Antibody Fv variants against an HTH gntR-type domain-containing protein

The target was an HTH gntR-type domain-containing protein from Actinomycetes: MGRMRAVYVGHVSDTEEPEKPLDPMSARPLYVQLADIVERKIASGELAPDRPIPSENHLADEYGVARLTARRATQELRERGLVVTVRGKGSFVVERPPVQAATEGDEPTEE

The starting Fv, with its heavy chain (HC) and light chain (LC) each numbered sequentially, was: VH: EVQLVESGGGLVQPGRSLRLSCTASGFDLRLYWMDWVRQAPGKGLEWVAEIEWNAGKFHTEYAESVKGRFTISRDDSKSIVYLQMNSLRTEDTALYYCTRDDPNGDDSSIVSYMDVWGKGTTVTVSS VL: DIQMTQSPSSVSASVGDRVTITCRASQSIDTYLNWYQQKPGKAPKLLIYKASTLQSGVPSRFSGSGSGTDFTLTISSLQPEDFASYFCQQGSTNPITFGGGTKVEME

The two are predicted to dock like this:
Amino acid sequence: MGRMRAVYVGHVSDTEEPEKPLDPMSARPLYVQLADIVERKIASGELAPDRPIPSENHLADEYGVARLTARRATQELRERGLVVTVRGKGSFVVERPPVQAATEGDEPTEE
Amino acid sequence: EVQLVESGGGLVQPGRSLRLSCTASGFDLRLYWMDWVRQAPGKGLEWVAEIEWNAGKFHTEYAESVKGRFTISRDDSKSIVYLQMNSLRTEDTALYYCTRDDPNGDDSSIVSYMDVWGKGTTVTVSS
Amino acid sequence: DIQMTQSPSSVSASVGDRVTITCRASQSIDTYLNWYQQKPGKAPKLLIYKASTLQSGVPSRFSGSGSGTDFTLTISSLQPEDFASYFCQQGSTNPITFGGGTKVEME
């Protein structure tokens, strides 16, 4: 069944290879694997700073996991500091301060 | 079997402190935002405080009427949410509910709605 | 702060009546409006979230509608167990705010 994956970012797929599929037989929990996939999309720029990430329902549908697994993945991303959930708006990739050449004096932007 | 059970209420004099506890069972506390809501006798509902894990840390927010006096905290490993209430006033007299606030909802609802409520614990501040 | 104005403050009704409760926000909250039922001596119970979505286990006689600033809760045919207080609550921005409540009581 075709899914609305392109709704999120229609132009960004700069993938070298197909995404690694989730592995239910791995010792790594499915929600950690899903969080890692989304983190890679954040790192690659497919999911840009201050832009939405896919909803829990869309993640569950796209990756064939239970809604609770997608919820745990989204929570994992919040704990990693990669996602901020804003009441009434949704979940977004966090804004990051610019990386300075000296790398000193930067303060954490989250508390 | 999702359940929230509040405790720690009582009768205290103005200026004193109380700590409320909310024990959560039947769900993973990590996955939810947690709130305190109070209801003065015969009155409506007033939101008091919220705690959430977001963008790499715990965030807390407070109603203006309690800011600086109340502190919300939680211990996810014990599945407990706390409300430390200092400098209590007679207007803090209320039934205090612990609530589960679903940050994710369905496909489009990152809205604050409280899908689970405890039975409440009564705080009476009277001289 | 977003003020929630709820009306009427009370209504006397009989079993089988259609009951309509309104809630108005002081500024747009899109569809981020929730409805709760509270029976005497009990905690509130979520009925409807996001203006029109029924919580699991809520009878279909309850419905919600509206967006922006004006919202309505409707009980299509009042049942004996529906005599209670009803509260709206905006979930759009902090501080979270509730309407003043509507008491539905037996005539």

Every structure and binding outcome described here was predicted by computation, and none was measured.

The first trial combined HC Trp53 to Phe, in CDR-H2, with HC Ile110 to Leu, in CDR-H3. The tryptophan lay against target Glu79, while the isoleucine rested on target Gly90 and shared a main-chain hydrogen bond with target Gly88. Predicted affinity was essentially unchanged, so the starting design remained the current lead. Both replacements kept these contacts, as conservative substitutions often do, although HC Arg30 lost its salt bridge to target Glu76.

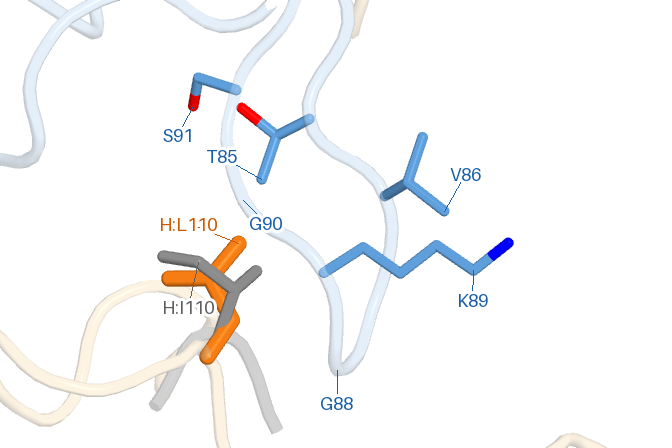
HC Ile110 to Leu beside target Gly88 and Gly90, with the old side chain in gray, the new one in orange and target residues in blue. Throughout, dashed lines are the polar contacts of just the one model drawn; a bond that most other predictions lack is treated as absent in the text.

Next came HC Leu31 to Trp, in CDR-H1, where the leucine sat against Arg71, Arg72 and Gln75 on a target helix. By the model, this variant was less likely to bind, and it was set aside. The indole still touched target Arg72 and Gln75 but no longer Arg71, and the salt bridge from HC Arg30 to target Glu76 was lost. A broad, rigid ring probably followed this helical surface less well than leucine did.

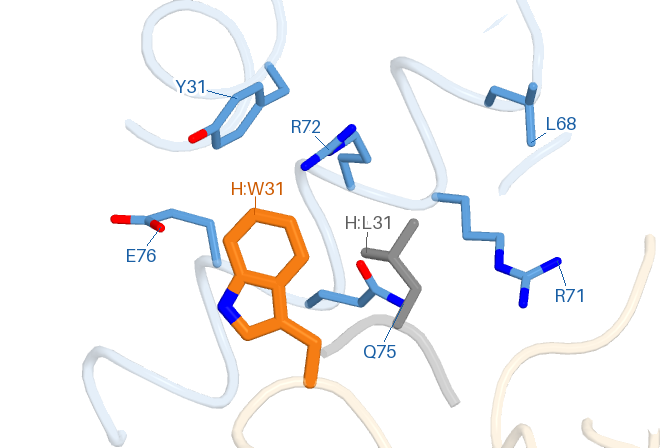
HC Leu31 to Trp, with target Arg71, Arg72, Gln75 and Glu76.

The third trial paired HC Leu31 to Asp, at that same helix contact, with HC Ala55 to Glu. The alanine, in CDR-H2, touched Val84 on a target strand and was hydrogen-bonded to target Val83, backbone to backbone. Predicted affinity decreased sharply, and neither mutation was kept. The model could not place this Fv reliably, leaving no new contacts to interpret. Putting charge at either nonpolar position could have been costly.

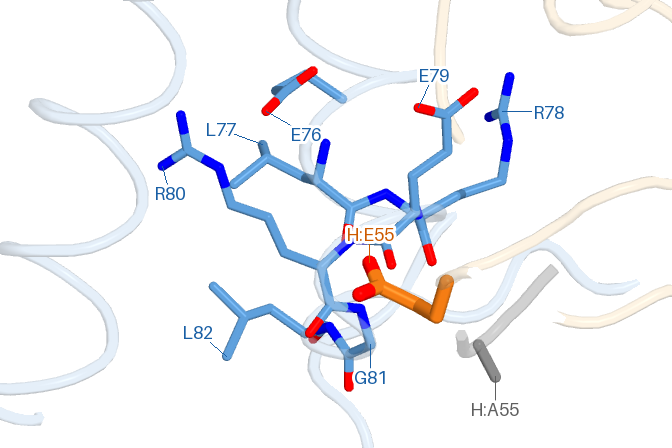
HC Ala55 to Glu, with the variant laid onto the earlier design's pose near target Arg78, Glu79 and Gly81.

HC Ala55 to Glu was then tried with HC Asn104 to Phe. The alanine lay along target Val83 and Val84, and the asparagine, in CDR-H3, touched and hydrogen-bonded to target Glu56. The model rated the pair far less likely to bind, so the current lead stood. Again no trustworthy pose emerged. Suspicion fell on the glutamate common to both trials, but it was never tested alone.

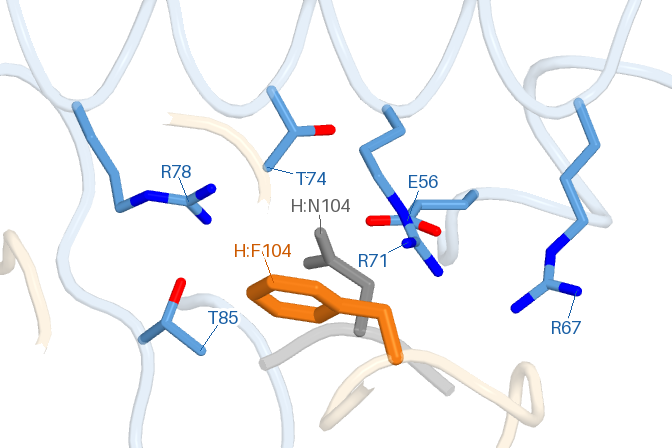
HC Asn104 to Phe, with target Glu56, Arg67 and Arg71.

The fifth trial changed HC Gly105 to Asp, at a CDR-H3 position that only grazed target Arg71. Predicted affinity increased greatly, and the variant became the current lead. The aspartate settled against target Ser55 and Glu56 and hydrogen-bonded to the latter's backbone. Elsewhere in the loop, HC Ile110 gained contact with target Arg87, HC Asn104 let go of target Glu56, and HC Asp107 lost its hydrogen bond to target Ser55. An acid beside a glutamate looks unfavorable, but target Glu56 lies at the start of a helix, where exposed backbone amides welcome a short carboxylate. That interaction may have outweighed the repulsion.

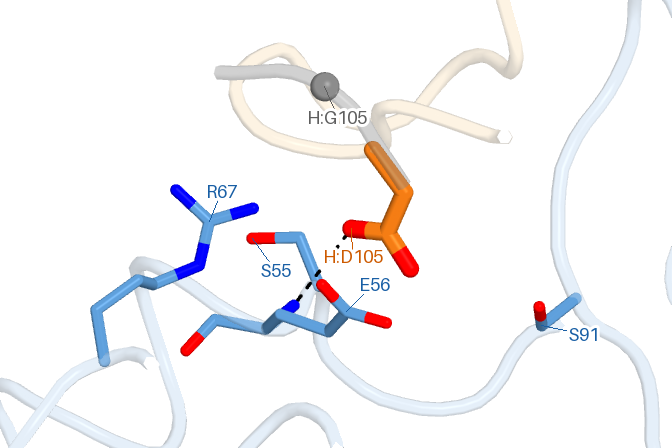
HC Gly105 to Asp, with the old binder laid onto the new pose beside target Ser55 and Glu56.

HC Asp105 to Tyr followed, replacing the side chain that met target Ser55 and Glu56. The result was a large decrease in predicted affinity, and the aspartate stayed. The tyrosine lay against target Gly90 instead, and new contacts elsewhere, including HC Tyr32 with target Arg71, did not compensate. This suggested that the position needed a compact hydrogen-bond acceptor more than added bulk.

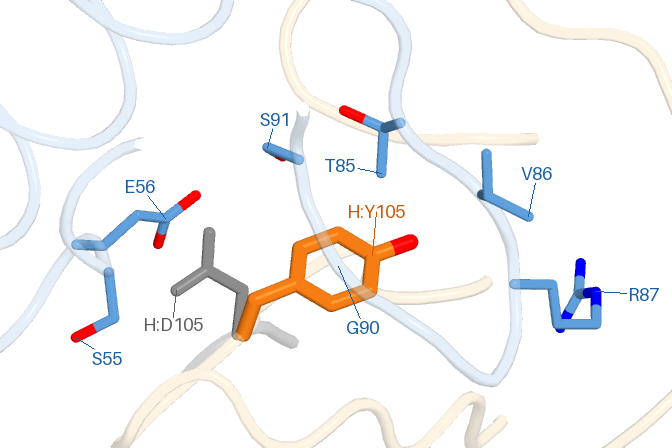
HC Asp105 to Tyr, with target Ser55, Glu56 and Gly90.

The seventh trial made HC Trp53 to Phe on its own. In the current lead, the tryptophan leaned on target Glu79 and its backbone hydrogen-bonded to target Gln75. By the model, the variant was more likely to bind, and it took over as the current lead. Phenylalanine preserved both interactions, while a main-chain hydrogen bond between HC Ala55 and target Arg78 disappeared, so the contacts did not explain the gain. The neutral first trial had differed in carrying HC Leu110 and lacking HC Asp105.

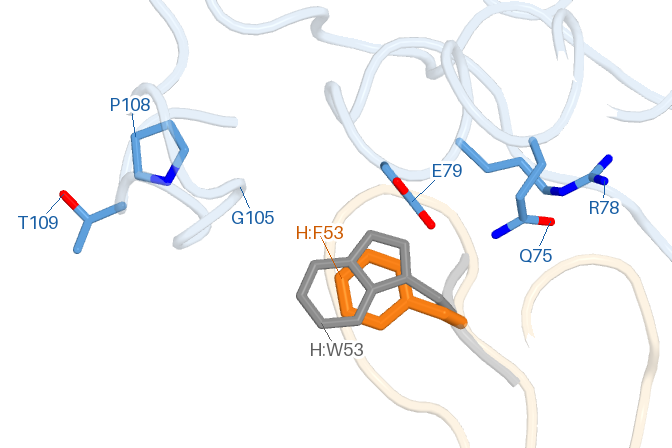
HC Trp53 to Phe, with target Gln75, Arg78 and Glu79.

In CDR-L1, LC Tyr32 to Asn replaced a ring that covered target Gly88 and hydrogen-bonded to its backbone. Predicted affinity held about level, and the tyrosine was retained. The shorter asparagine scarcely reached target Gly88, which implied that the tyrosine's contacts contributed little overall.

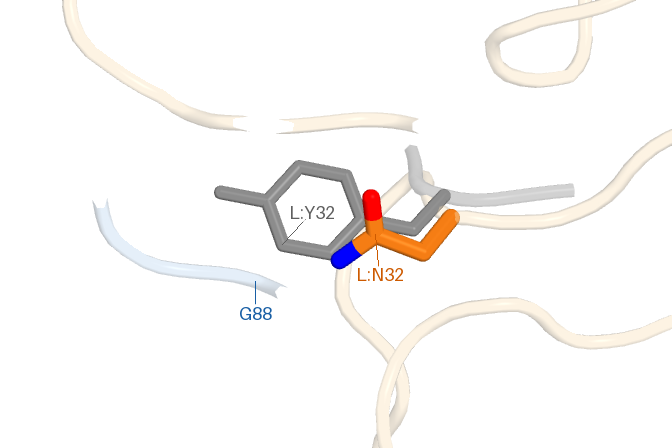
LC Tyr32 to Asn, with target Gly88.

The ninth trial joined HC Ser108 to Gly, in CDR-H3, with LC Gly91 to Ala, in CDR-L3. The serine only brushed target Lys89 and Gly90, and the glycine was just within reach of target Arg87. Predicted affinity increased, and both mutations passed into the current lead. Neither new residue made more than glancing contact, but CDR-H3 engaged more closely. HC Pro103 met target Arg71, HC Asp105 added a main-chain hydrogen bond with target Glu56, and the backbone of HC Asp106 bonded to target Ser55. Glycine's flexibility may have let the loop settle, or the alanine may have supported it, and the trial could not separate the two.

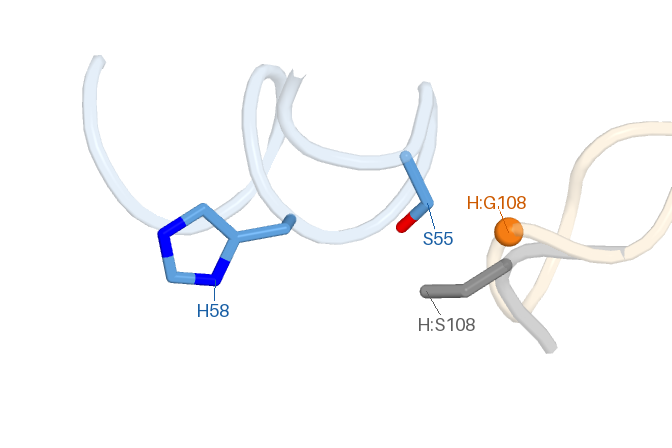
HC Ser108 to Gly, with target Ser55 and His58.

HC Phe53 to Ile removed the ring lying on target Glu79, at the residue whose backbone bonded to target Gln75. The model found this variant about as likely to bind, and phenylalanine stayed. Isoleucine maintained both interactions, so aromaticity appeared dispensable here.

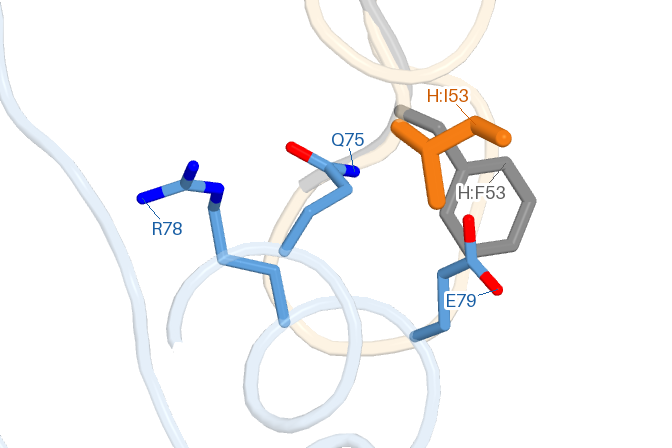
HC Phe53 to Ile, with target Gln75, Arg78 and Glu79.

The eleventh trial combined HC Asn54 to Tyr with HC Ser112 to Asp. The asparagine, in CDR-H2, fitted against target Val84 and Thr85 and hydrogen-bonded to the threonine's backbone, while the serine, in CDR-H3, hydrogen-bonded to target Arg87. Predicted affinity decreased steeply, and the pair was dropped. The aspartate formed a salt bridge with target Arg87, but the tyrosine turned to target Arg78, and HC Ala55 and Gly56 lost their main-chain bonds to target Val83 and Arg78, respectively. The bulky ring may have pried CDR-H2 off the strand, though the aspartate could also have contributed.

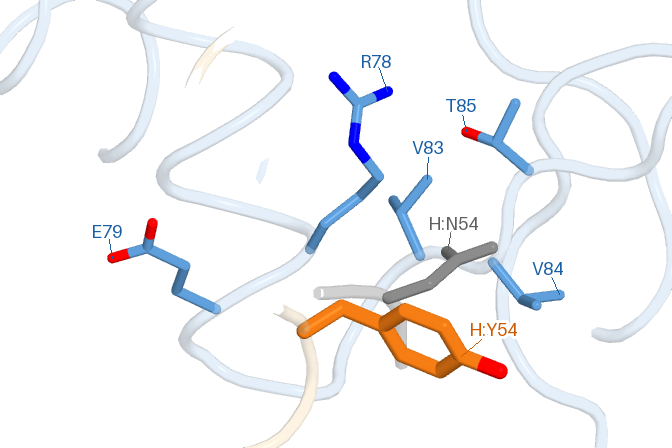
HC Asn54 to Tyr, with target Arg78, Val83, Val84 and Thr85.

HC Asn54 to Asp then altered the same contact with target Val84 and Thr85, with almost no change in shape. By the model, this variant was much less likely to bind, and the asparagine was kept. The aspartate left the strand for a salt bridge with target Arg78, and HC Phe53 lost its hold on target Gln75 and Glu79. Asparagine's amide can donate a hydrogen bond to a backbone carbonyl, whereas a carboxylate cannot. Taken with the tyrosine result, this pointed to a need for a small donor.

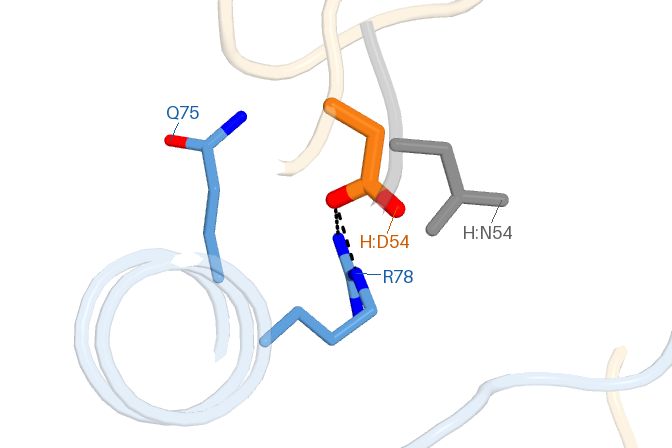
HC Asn54 to Asp, with the old binder laid onto the new pose near target Gln75 and Arg78.

The thirteenth trial, HC Phe53 to Tyr, added a hydroxyl to the residue contacting target Gln75 and Glu79. There was no appreciable change in predicted affinity, and the current lead stood. Tyrosine made the same contacts, consistent with a position that tolerated various side chains smaller than tryptophan.

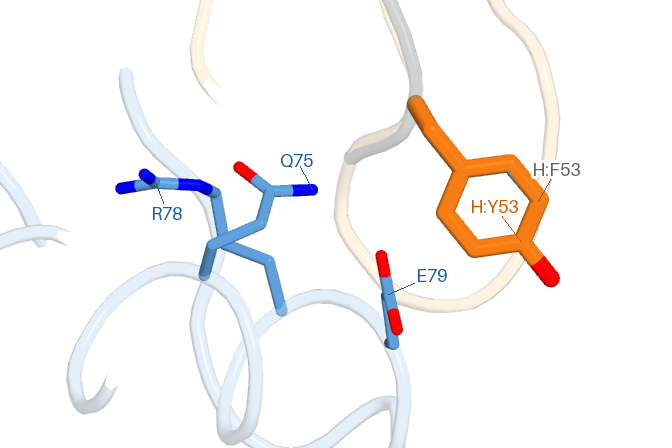
HC Phe53 to Tyr, with target Gln75, Arg78 and Glu79.

HC Ile110 to Gln changed a residue that by now lay across target Thr85, Arg87 and Gly90, with main-chain hydrogen bonds to target Gly88 and Lys89. Predicted affinity decreased by a wide margin, so isoleucine remained. Glutamine kept the contacts with target Thr85, Arg87 and Gly88 but lost those with Lys89 and Gly90, and HC Pro103 came away from target Arg71. A branched hydrophobic side chain probably seated this loop better than a flexible polar one, which would also fit the apparent tolerance of leucine earlier.

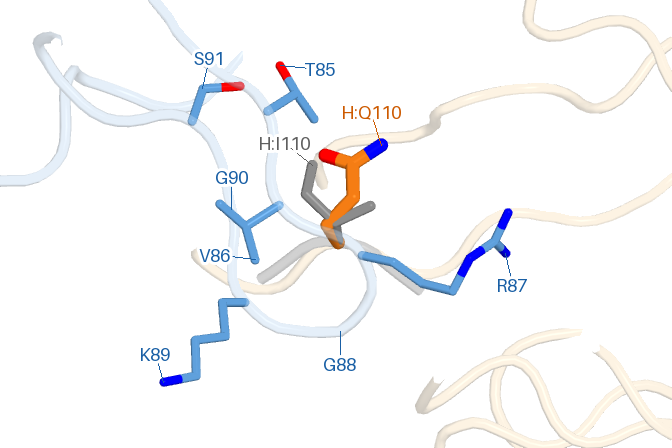
HC Ile110 to Gln, with target Thr85, Arg87, Gly88, Lys89 and Gly90.

The fifteenth trial paired HC Asp105 to Gly with LC Ala91 to Ser. The aspartate engaged target Ser55 and Glu56, while the alanine only skimmed target Arg87 and Gly88. The model judged the variant less likely to bind, and it was not carried forward. The serine gained a hydrogen bond to target Arg87, but the glycine kept only the main-chain bond to target Glu56, whose charge now lay close to that of HC Asp106. Loss of the aspartate was the likelier cause, given its earlier effect alone, though the serine's part remained unresolved.

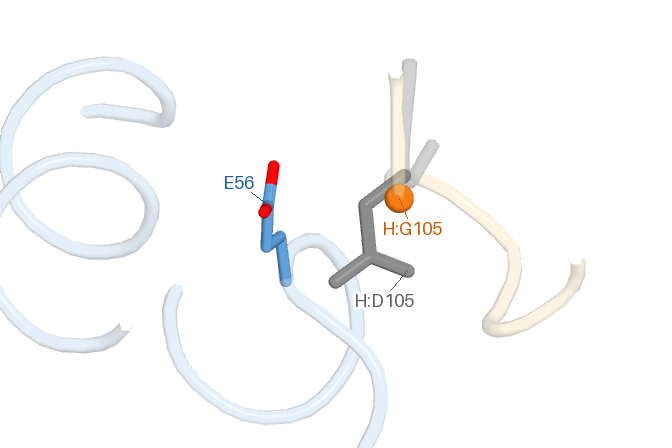
HC Asp105 to Gly, with the old binder laid onto the new pose beside target Glu56.

The best design overall came from the ninth trial and carried HC Trp53 to Phe, HC Gly105 to Asp, HC Ser108 to Gly and LC Gly91 to Ala. Its interface was modelled with confidence, and its predicted affinity was far above that of the start.

Its sequence was: VH: EVQLVESGGGLVQPGRSLRLSCTASGFDLRLYWMDWVRQAPGKGLEWVAEIEFNAGKFHTEYAESVKGRFTISRDDSKSIVYLQMNSLRTEDTALYYCTRDDPNDDDGSIVSYMDVWGKGTTVTVSS VL: DIQMTQSPSSVSASVGDRVTITCRASQSIDTYLNWYQQKPGKAPKLLIYKASTLQSGVPSRFSGSGSGTDFTLTISSLQPEDFASYFCQQASTNPITFGGGTKVEME

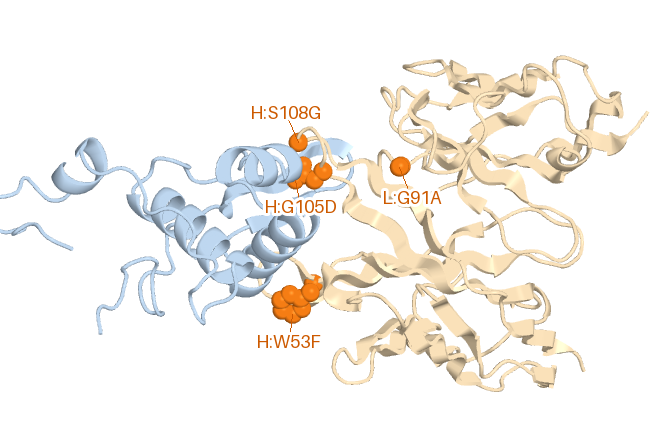
The whole final complex, with the target in pale blue, the binder in pale orange and side chains that differ from the start as orange spheres.

The predictions favored a binder that met this target's exposed backbone with well-fitted side chains. The clearest preferences were for aspartate at HC 105 against target Ser55 and Glu56, asparagine at HC 54 against target Val84 and Thr85, and a branched hydrophobic residue at HC 110 across target Thr85 to Gly90. Along the target helix, leucine was preferred to tryptophan at HC 31, and phenylalanine, isoleucine and tyrosine served about equally at HC 53. HC Gly108 and LC Ala91 were favored as a pair, while LC 32 tolerated a smaller residue.

The best model also surrounded target Arg87 with HC Trp33, Glu50, Asp101 and Ser112 and LC Asn94 and Ile96, and paired target Arg67, Arg71 and Arg72 with HC Asp106, Asp102 and Asp28, respectively, although most of these partners were never varied. Even on this arginine-rich surface, new salt bridges did not rescue variants that lost their backbone pairing. The predictions argued against tyrosine or glycine at HC 105, an acid at HC 54 and glutamine at HC 110. Less certainly, because they were tried only in pairs, they also disfavored bulk at HC 54 and acids at HC 31 and HC 55.